Changing an antibody Fv against a Bacillota lyase/dioxygenase

The target was a lyase/dioxygenase from Bacillota: MIINKIGKVTIYVKDQEDAKDFWLNKVGFVLKFEQPMGPDFSWIEVGPSEDEFTTLVLYSREAMEQHDPSKIAHPSILFSTSDIESAYEKLKQNGVEVGEMLRMPFGNMFSFKDQDGNDYILREDK

The starting Fv, numbered sequentially along each chain, was: VH: QVQLQQSGPRLVRPSQTLSLTCAISGDSISTSASQWSWIRQSPSRGLEWLGRTVFILFILNDYAVSVKSRITVNPDTSRNQFTLQLNSVTPEDTALYYCARGGTRRKPPTGLYFAYWGQGTLVTVSS VL: QSALTQPASVSGSPGQSITISCTGTSSNIGKKNRVNWYQQHPDKAPKVLLYEVNKRASGVSSRFSGSKSGNTASLTISGLQAEDQADYHCSSFASIDLFVFGGGTKLTVL

The two are predicted to dock like this:
Amino acid sequence: MIINKIGKVTIYVKDQEDAKDFWLNKVGFVLKFEQPMGPDFSWIEVGPSEDEFTTLVLYSREAMEQHDPSKIAHPSILFSTSDIESAYEKLKQNGVEVGEMLRMPFGNMFSFKDQDGNDYILREDK
Amino acid sequence: QVQLQQSGPRLVRPSQTLSLTCAISGDSISTSASQWSWIRQSPSRGLEWLGRTVFILFILNDYAVSVKSRITVNPDTSRNQFTLQLNSVTPEDTALYYCARGGTRRKPPTGLYFAYWGQGTLVTVSS
Amino acid sequence: QSALTQPASVSGSPGQSITISCTGTSSNIGKKNRVNWYQQHPDKAPKVLLYEVNKRASGVSSRFSGSKSGNTASLTISGLQAEDQADYHCSSFASIDLFVFGGGTKLTVL
Repeated sequence: MIINKIGKVTIYVKDQEDAKDFWLNKVGFVLKFEQPMGPDFSWIEVGPSEDEFTTLVLYSREAMEQHDPSKIAHPSILFSTSDIESAYEKLKQNGVEVGEMLRMPFGNMFSFKDQDGNDYILREDK
Repeated sequence: QVQLQQSGPRLVRPSQTLSLTCAISGDSISTSASQWSWIRQSPSRGLEWLGRTVFILFILNDYAVSVKSRITVNPDTSRNQFTLQLNSVTPEDTALYYCARGGTRRKPPTGLYFAYWGQGTLVTVSS
Repeated sequence: QSALTQPASVSGSPGQSITISCTGTSSNIGKKNRVNWYQQHPDKAPKVLLYEVNKRASGVSSRFSGSKSGNTASLTISGLQAEDQADYHCSSFASIDLFVFGGGTKLTVL
């Protein structure tokens, strides 16, 4: 086995505090790690629970633009849930922009947008 | 427990390169978001931060403006150590040199400060 | 010529309180949570006392406290003891030079 786990997935955000608010308070993720790296830049990892191995890194877009702007891209992420109807209503109640629920043979799903307008898919796997 | 052990020559001639090594135990240099710095101290300038190497999505190096043209800080993950190279030294580079780790390994880390320091190496630059 | 200005020396008697000042700029000390304090005994590396203005590092006595007003930070040591005799360094950070230090203050306990 060459790769054992997907460790971290990076999201490039316009404002790290706005991103923390979105993922922690609107999506319900937990803060996994936060270390200040400079006066206006921190290393931030969030995830769905304390025991989930894979983390989402909320990286400053401005900091990466200064280092290597060619690395700035938005990954296509499909998140999983065990109760998509509840998740849909909770995201709507928290003011998250959600798309239309799609009923598919492999699972129901919908898209949502983060604080910067980036898209994600949430699916209830069958 | 994190410990930093310094080594390197204590006498360097003007115009040569000052090279120091900091060996790390009780932590890995490649720990995510770990920060490894060189700081020096002299009677005339006090404590002076020189530069750091940081492990995040890549190896990030930051250097103080006053030495940026002459300094390199290099990590060595295979030996769990990092080095300072300061080129074209003058007697004004005579100082007590420290390596230091920024922040802490433990959750939650807070602040931008140096929690762990090496023992210090007095480097004299003279003919 | 240090980026942050500290008095060169201060003195006090056992049991007294003393305050050490550290003056910088609006881009370092004037910003939220950008002040650290270190204690350094002779022939030893500095040891962090306070970070983020007023938070004590693990194991640091409550006799050490910190504050700031505008661009000036203050370290206060109450109930002065002989072992407090040391050099004290303030530190801050900004975007251009990540870390800057004061020139240090020698505290003498009389």

All structures and binding outcomes here are computed predictions, with no measurements behind them.

The first design made the change Ala33→Tyr in the heavy-chain CDR-H1 loop, where alanine rested against target Phe33 and Trp43. This was predicted to weaken binding greatly, so the starting Fv remained the baseline. No reliable binding arrangement emerged, possibly because the space was too small for an aromatic ring.

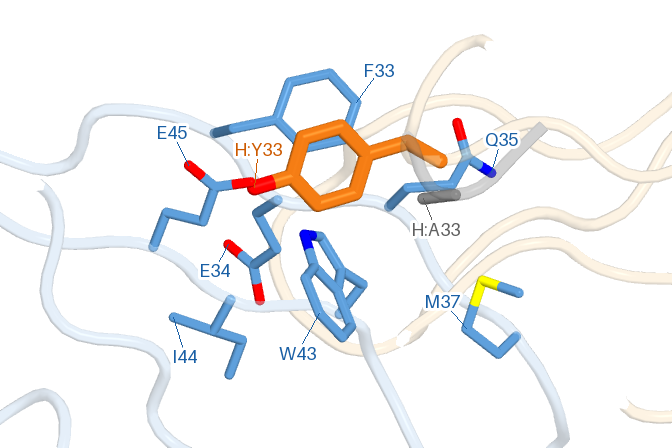
Heavy-chain Ala33→Tyr is overlaid on the earlier pose near target Phe33 and Trp43, with the old side chain gray, the new one orange and target residues blue. These views use one predicted model apiece and draw its polar contacts as dashes; only those that persist from model to model count as bonds in the text.

Light-chain Leu98→Phe altered a CDR-L3 residue that only grazed target Pro39. Here predicted binding suffered badly, and leucine stayed. The Fv could not be placed with confidence, and so light a contact does little to explain so large a loss.

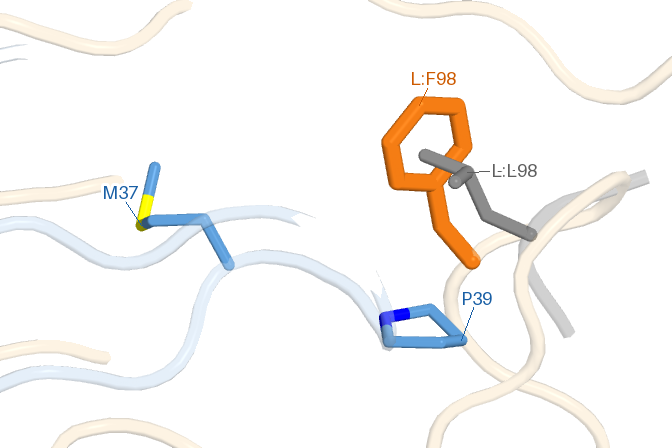
Light-chain Leu98→Phe is shown with target Met37 and Pro39.

Heavy-chain Leu57→Tyr replaced a CDR-H2 leucine nestled among target Tyr12, Trp43, Tyr59 and Met64. The complex was expected to be far looser than the baseline's, and the change was dropped. Its geometry was uncertain, but a longer, flat side chain with a polar tip may have fitted this largely hydrophobic patch poorly.

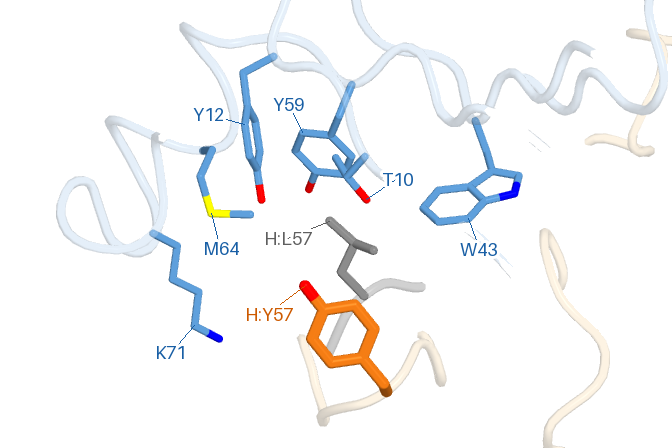
Heavy-chain Leu57→Tyr is overlaid on the earlier pose among target Tyr12, Trp43, Tyr59 and Met64.

Heavy-chain Leu60→Lys involved a CDR-H2 position with no consistent target contact. The change strengthened predicted binding and became part of the baseline. Lysine made no lasting contact either, but nearby heavy-chain residues shifted. Ser32 gained packing against target Trp43, Ala33 traded target Phe33 for Met37, and Ile56 exchanged its packing against target Tyr59 for a hydrogen bond from its own backbone. The benefit was probably indirect, perhaps because a charged side chain at ease in water let the loop settle differently.

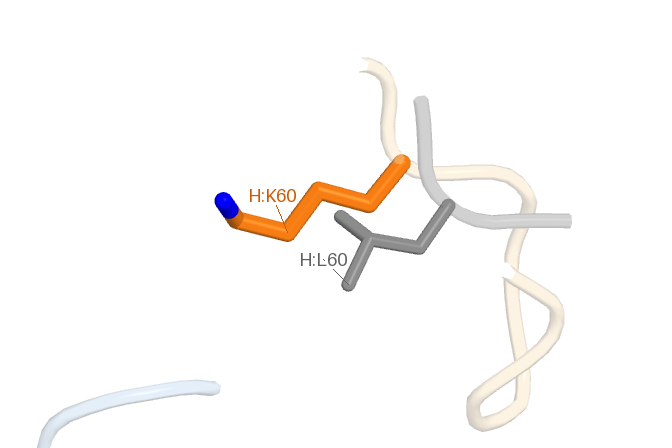
Heavy-chain Leu60→Lys is shown with no target residue near enough to draw.

On the Lys60 baseline, heavy-chain Ala33→Ser added a hydroxyl to the methyl group now lying against target Met37 and Trp43. This was computed to weaken binding sharply, and alanine was retained. No dependable pose was found. Serine is close to alanine in size, so the likelier cost was putting a polar group against nonpolar neighbours.

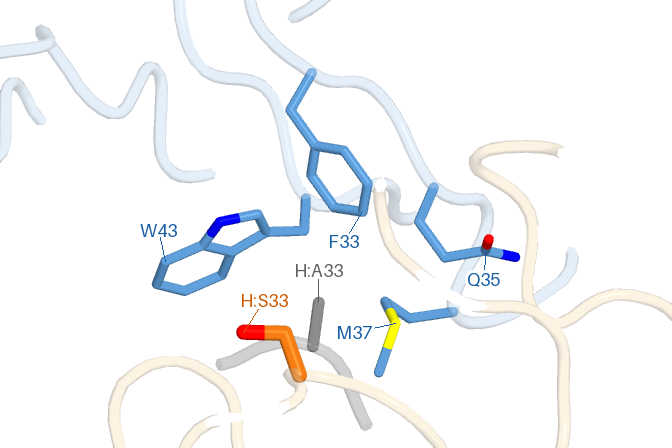
Heavy-chain Ala33→Ser is overlaid on the earlier pose beside target Met37 and Trp43.

Heavy-chain Ala33→His put an imidazole ring at the same contact with target Met37 and Trp43. Modelled binding suffered heavily, leaving the baseline as it was. The binding geometry was again unresolved. Taken with tyrosine and serine, histidine suggested that this position needed to be both small and nonpolar.

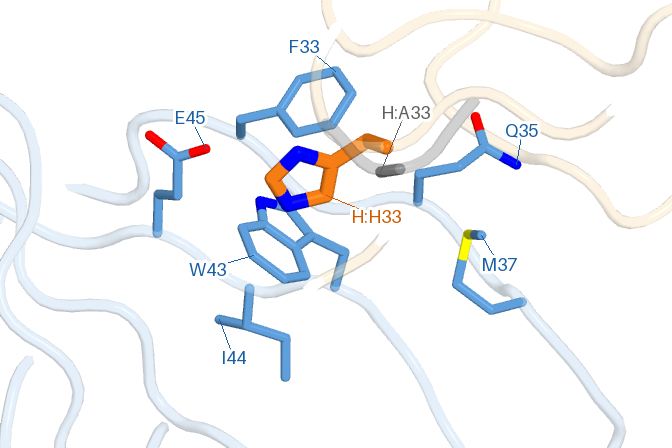
Heavy-chain Ala33→His is overlaid on the earlier pose near target Phe33, Met37 and Trp43.

Heavy-chain Arg105→Phe replaced a CDR-H3 arginine that leaned on target Phe33 and formed a salt bridge with target Glu45, while sitting near the like charge of target Lys8. The predicted complex was much looser, so arginine stayed. Phenylalanine only brushed target Phe33, Glu34 and Gln35. Heavy-chain Ala33 regained its contact with target Phe33, but heavy-chain Gly111 lost its backbone hydrogen bond to target Gln35. Losing that bond and the salt bridge probably outweighed any relief from charge repulsion.

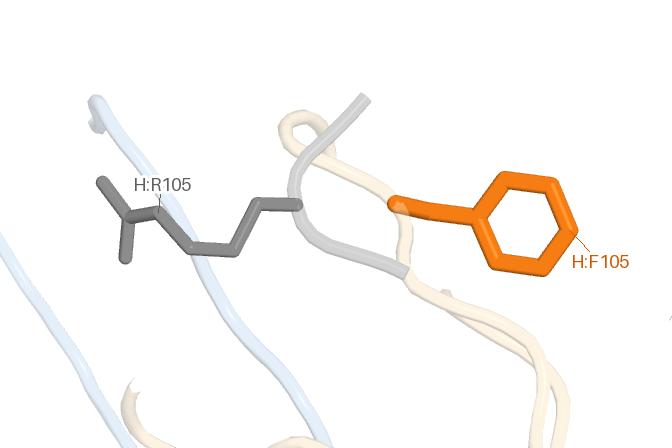
Heavy-chain Arg105→Phe is shown with the old binder overlaid on the new pose and no target residue near enough to draw.

Heavy-chain Leu57→Ser shortened the side chain that, in this baseline, touched target Thr10, Trp43, Tyr59 and Met64. The change greatly weakened predicted binding and was discarded. No convincing pose remained, plausibly because small, polar serine could not replace the hydrophobic surface of leucine.

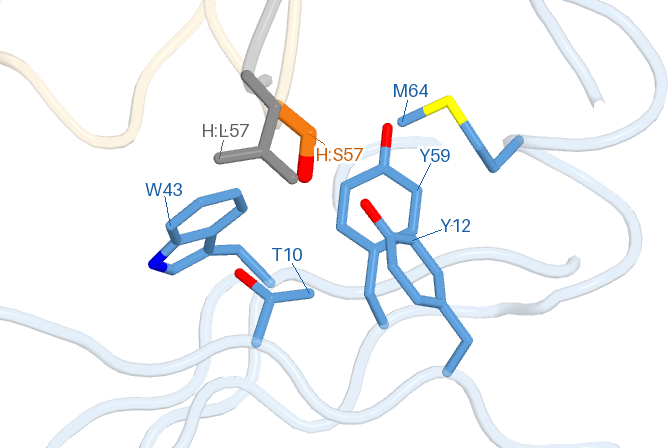
Heavy-chain Leu57→Ser is overlaid on the earlier pose among target Thr10, Trp43, Tyr59 and Met64.

Heavy-chain Gly111→Met added a side chain where the CDR-H3 backbone hydrogen-bonded to target Gln35. This was expected to weaken binding severely, and glycine was kept. The Fv had no well-defined placement. Methionine may have crowded the close backbone approach or disfavoured a loop shape available to glycine.

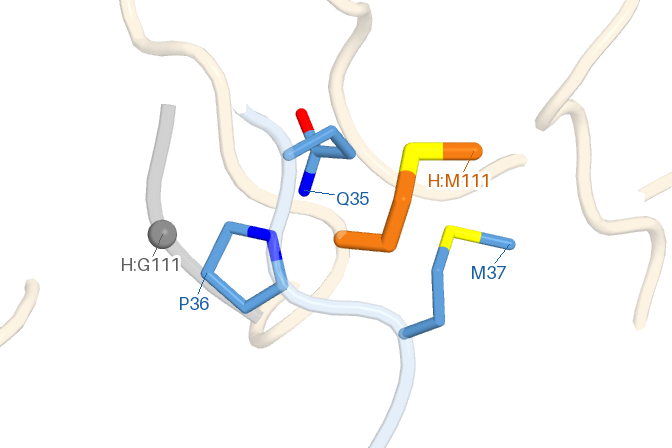
Heavy-chain Gly111→Met is overlaid on the earlier pose beside target Gln35, Pro36 and Met37.

Heavy-chain Gly103→Pro changed another CDR-H3 glycine, this one in glancing contact with target Gln35. Predicted binding improved, and Pro103 joined Lys60 in the baseline. Proline touched that glutamine just as lightly, so the contacts did not explain the gain. Its ring restricts the backbone and may have held the loop in a shape suited to the target.

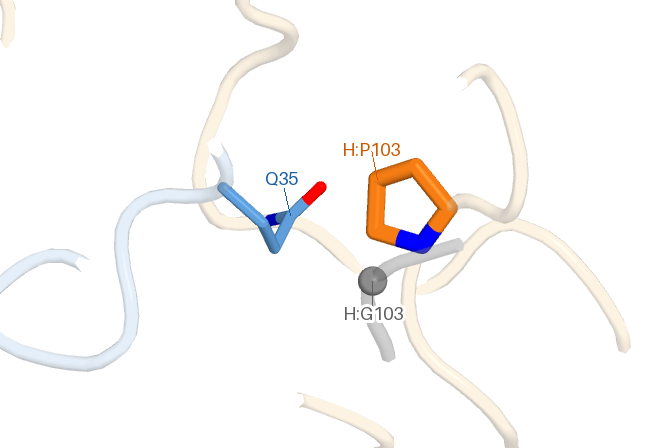
Heavy-chain Gly103→Pro is shown with target Gln35.

With Pro103 in place, heavy-chain Leu57→Ser was tried again, the leucine now lying against target Trp43, Tyr59 and Met64. The complex was predicted to be far looser, and leucine remained. As before, no trustworthy pose emerged, supporting the idea that this patch needed hydrophobic bulk.

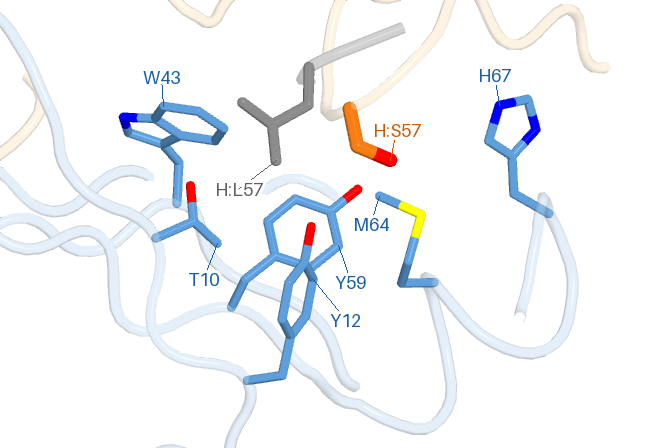
Heavy-chain Leu57→Ser is overlaid on the earlier pose near target Trp43, Tyr59, Met64 and His67.

Heavy-chain Pro103→Thr replaced the proline that skimmed target Gln35. The change weakened computed binding and was not kept. Threonine made the same faint contact. Elsewhere in the heavy chain, Arg106 gained a backbone-to-backbone hydrogen bond with target Glu34, Lys107 hydrogen-bonded to the backbone of target Leu31, and Pro108 packed against that leucine, while Ala33 lost its contact with target Gln35. The added contacts did not make a better design, which was consistent with proline helping through backbone restraint.

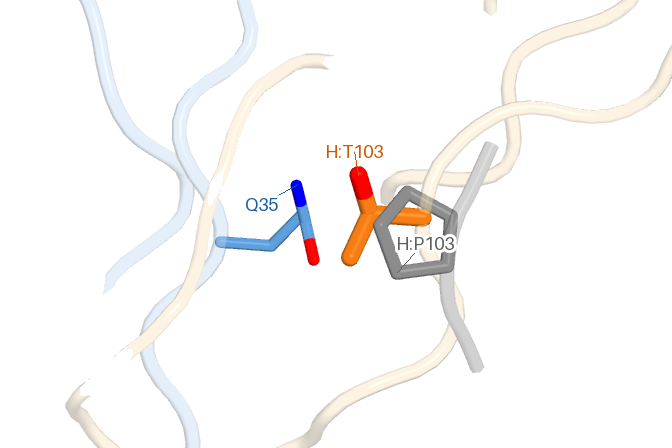
Heavy-chain Pro103→Thr is shown with target Gln35.

Heavy-chain Phe58→Ile altered a CDR-H2 residue resting on Met64 and His67, in a helical part of the target. This was predicted to weaken binding greatly, so the baseline stood. The complex could not be modelled confidently. Isoleucine is also hydrophobic, which suggested that the reach or flat face of the ring mattered.

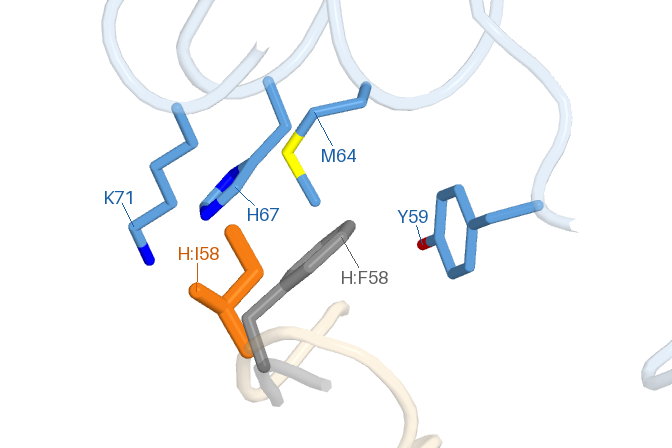
Heavy-chain Phe58→Ile is overlaid on the earlier pose near target Tyr59, Met64 and His67.

Heavy-chain Phe58→Tyr added a hydroxyl to that same ring against target Met64 and His67. Modelled binding improved, and the change was kept. Tyrosine preserved both contacts, in keeping with a preference for an aromatic ring. No new hydrogen bond appeared to explain the gain, though the hydroxyl may have suited a partly exposed site.

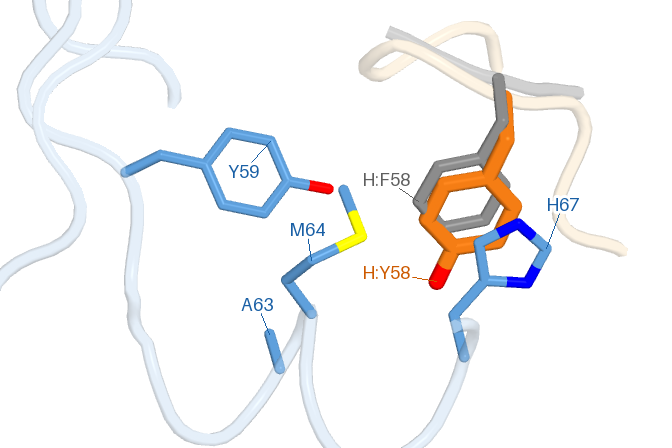
Heavy-chain Phe58→Tyr is shown with target Tyr59, Ala63, Met64 and His67.

The best design overall carried heavy-chain Leu60→Lys/Gly103→Pro/Phe58→Tyr. It was predicted to bind far better than the starting Fv, with moderate confidence in the modelled interface. Its sequence was: VH: QVQLQQSGPRLVRPSQTLSLTCAISGDSISTSASQWSWIRQSPSRGLEWLGRTVFILYIKNDYAVSVKSRITVNPDTSRNQFTLQLNSVTPEDTALYYCARGPTRRKPPTGLYFAYWGQGTLVTVSS VL: QSALTQPASVSGSPGQSITISCTGTSSNIGKKNRVNWYQQHPDKAPKVLLYEVNKRASGVSSRFSGSKSGNTASLTISGLQAEDQADYHCSSFASIDLFVFGGGTKLTVL

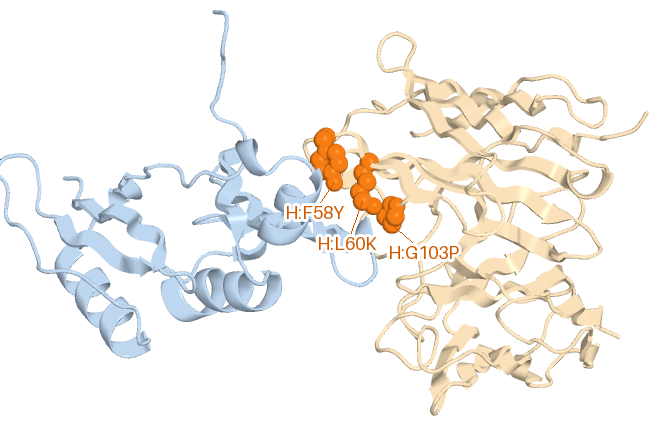
The whole final complex is shown with the target pale blue, the binder pale orange and the side chains that differ from the start as orange spheres.

For this target, the predictions favoured closely fitted heavy-chain packing: small, nonpolar Ala33 against target Trp43, leucine at 57 against target Trp43, Tyr59 and Met64, and an aromatic ring at 58, preferably tyrosine, against target Met64 and His67. In CDR-H3 they favoured Arg105 paired with target Glu45, and Gly111 with its backbone bonded to target Gln35. Heavy-chain Lys60 and Pro103 seemed to help indirectly.

The modelled interface also included positions that were never varied. Heavy-chain Gln35 and Arg52 hydrogen-bonded to the target backbone at Pro36 and Met37, respectively, while heavy-chain Val54, Ile56 and Leu112 gathered around target Met37. Light-chain Arg34 and Phe93 lay against target Pro39.

The predictions argued against bulk or polarity at heavy-chain 33, tyrosine or serine at 57, losing the ring at 58, trading the salt bridge at 105 for phenylalanine, and a long side chain at 111. At light-chain 98, beside target Pro39, they favoured keeping leucine over phenylalanine.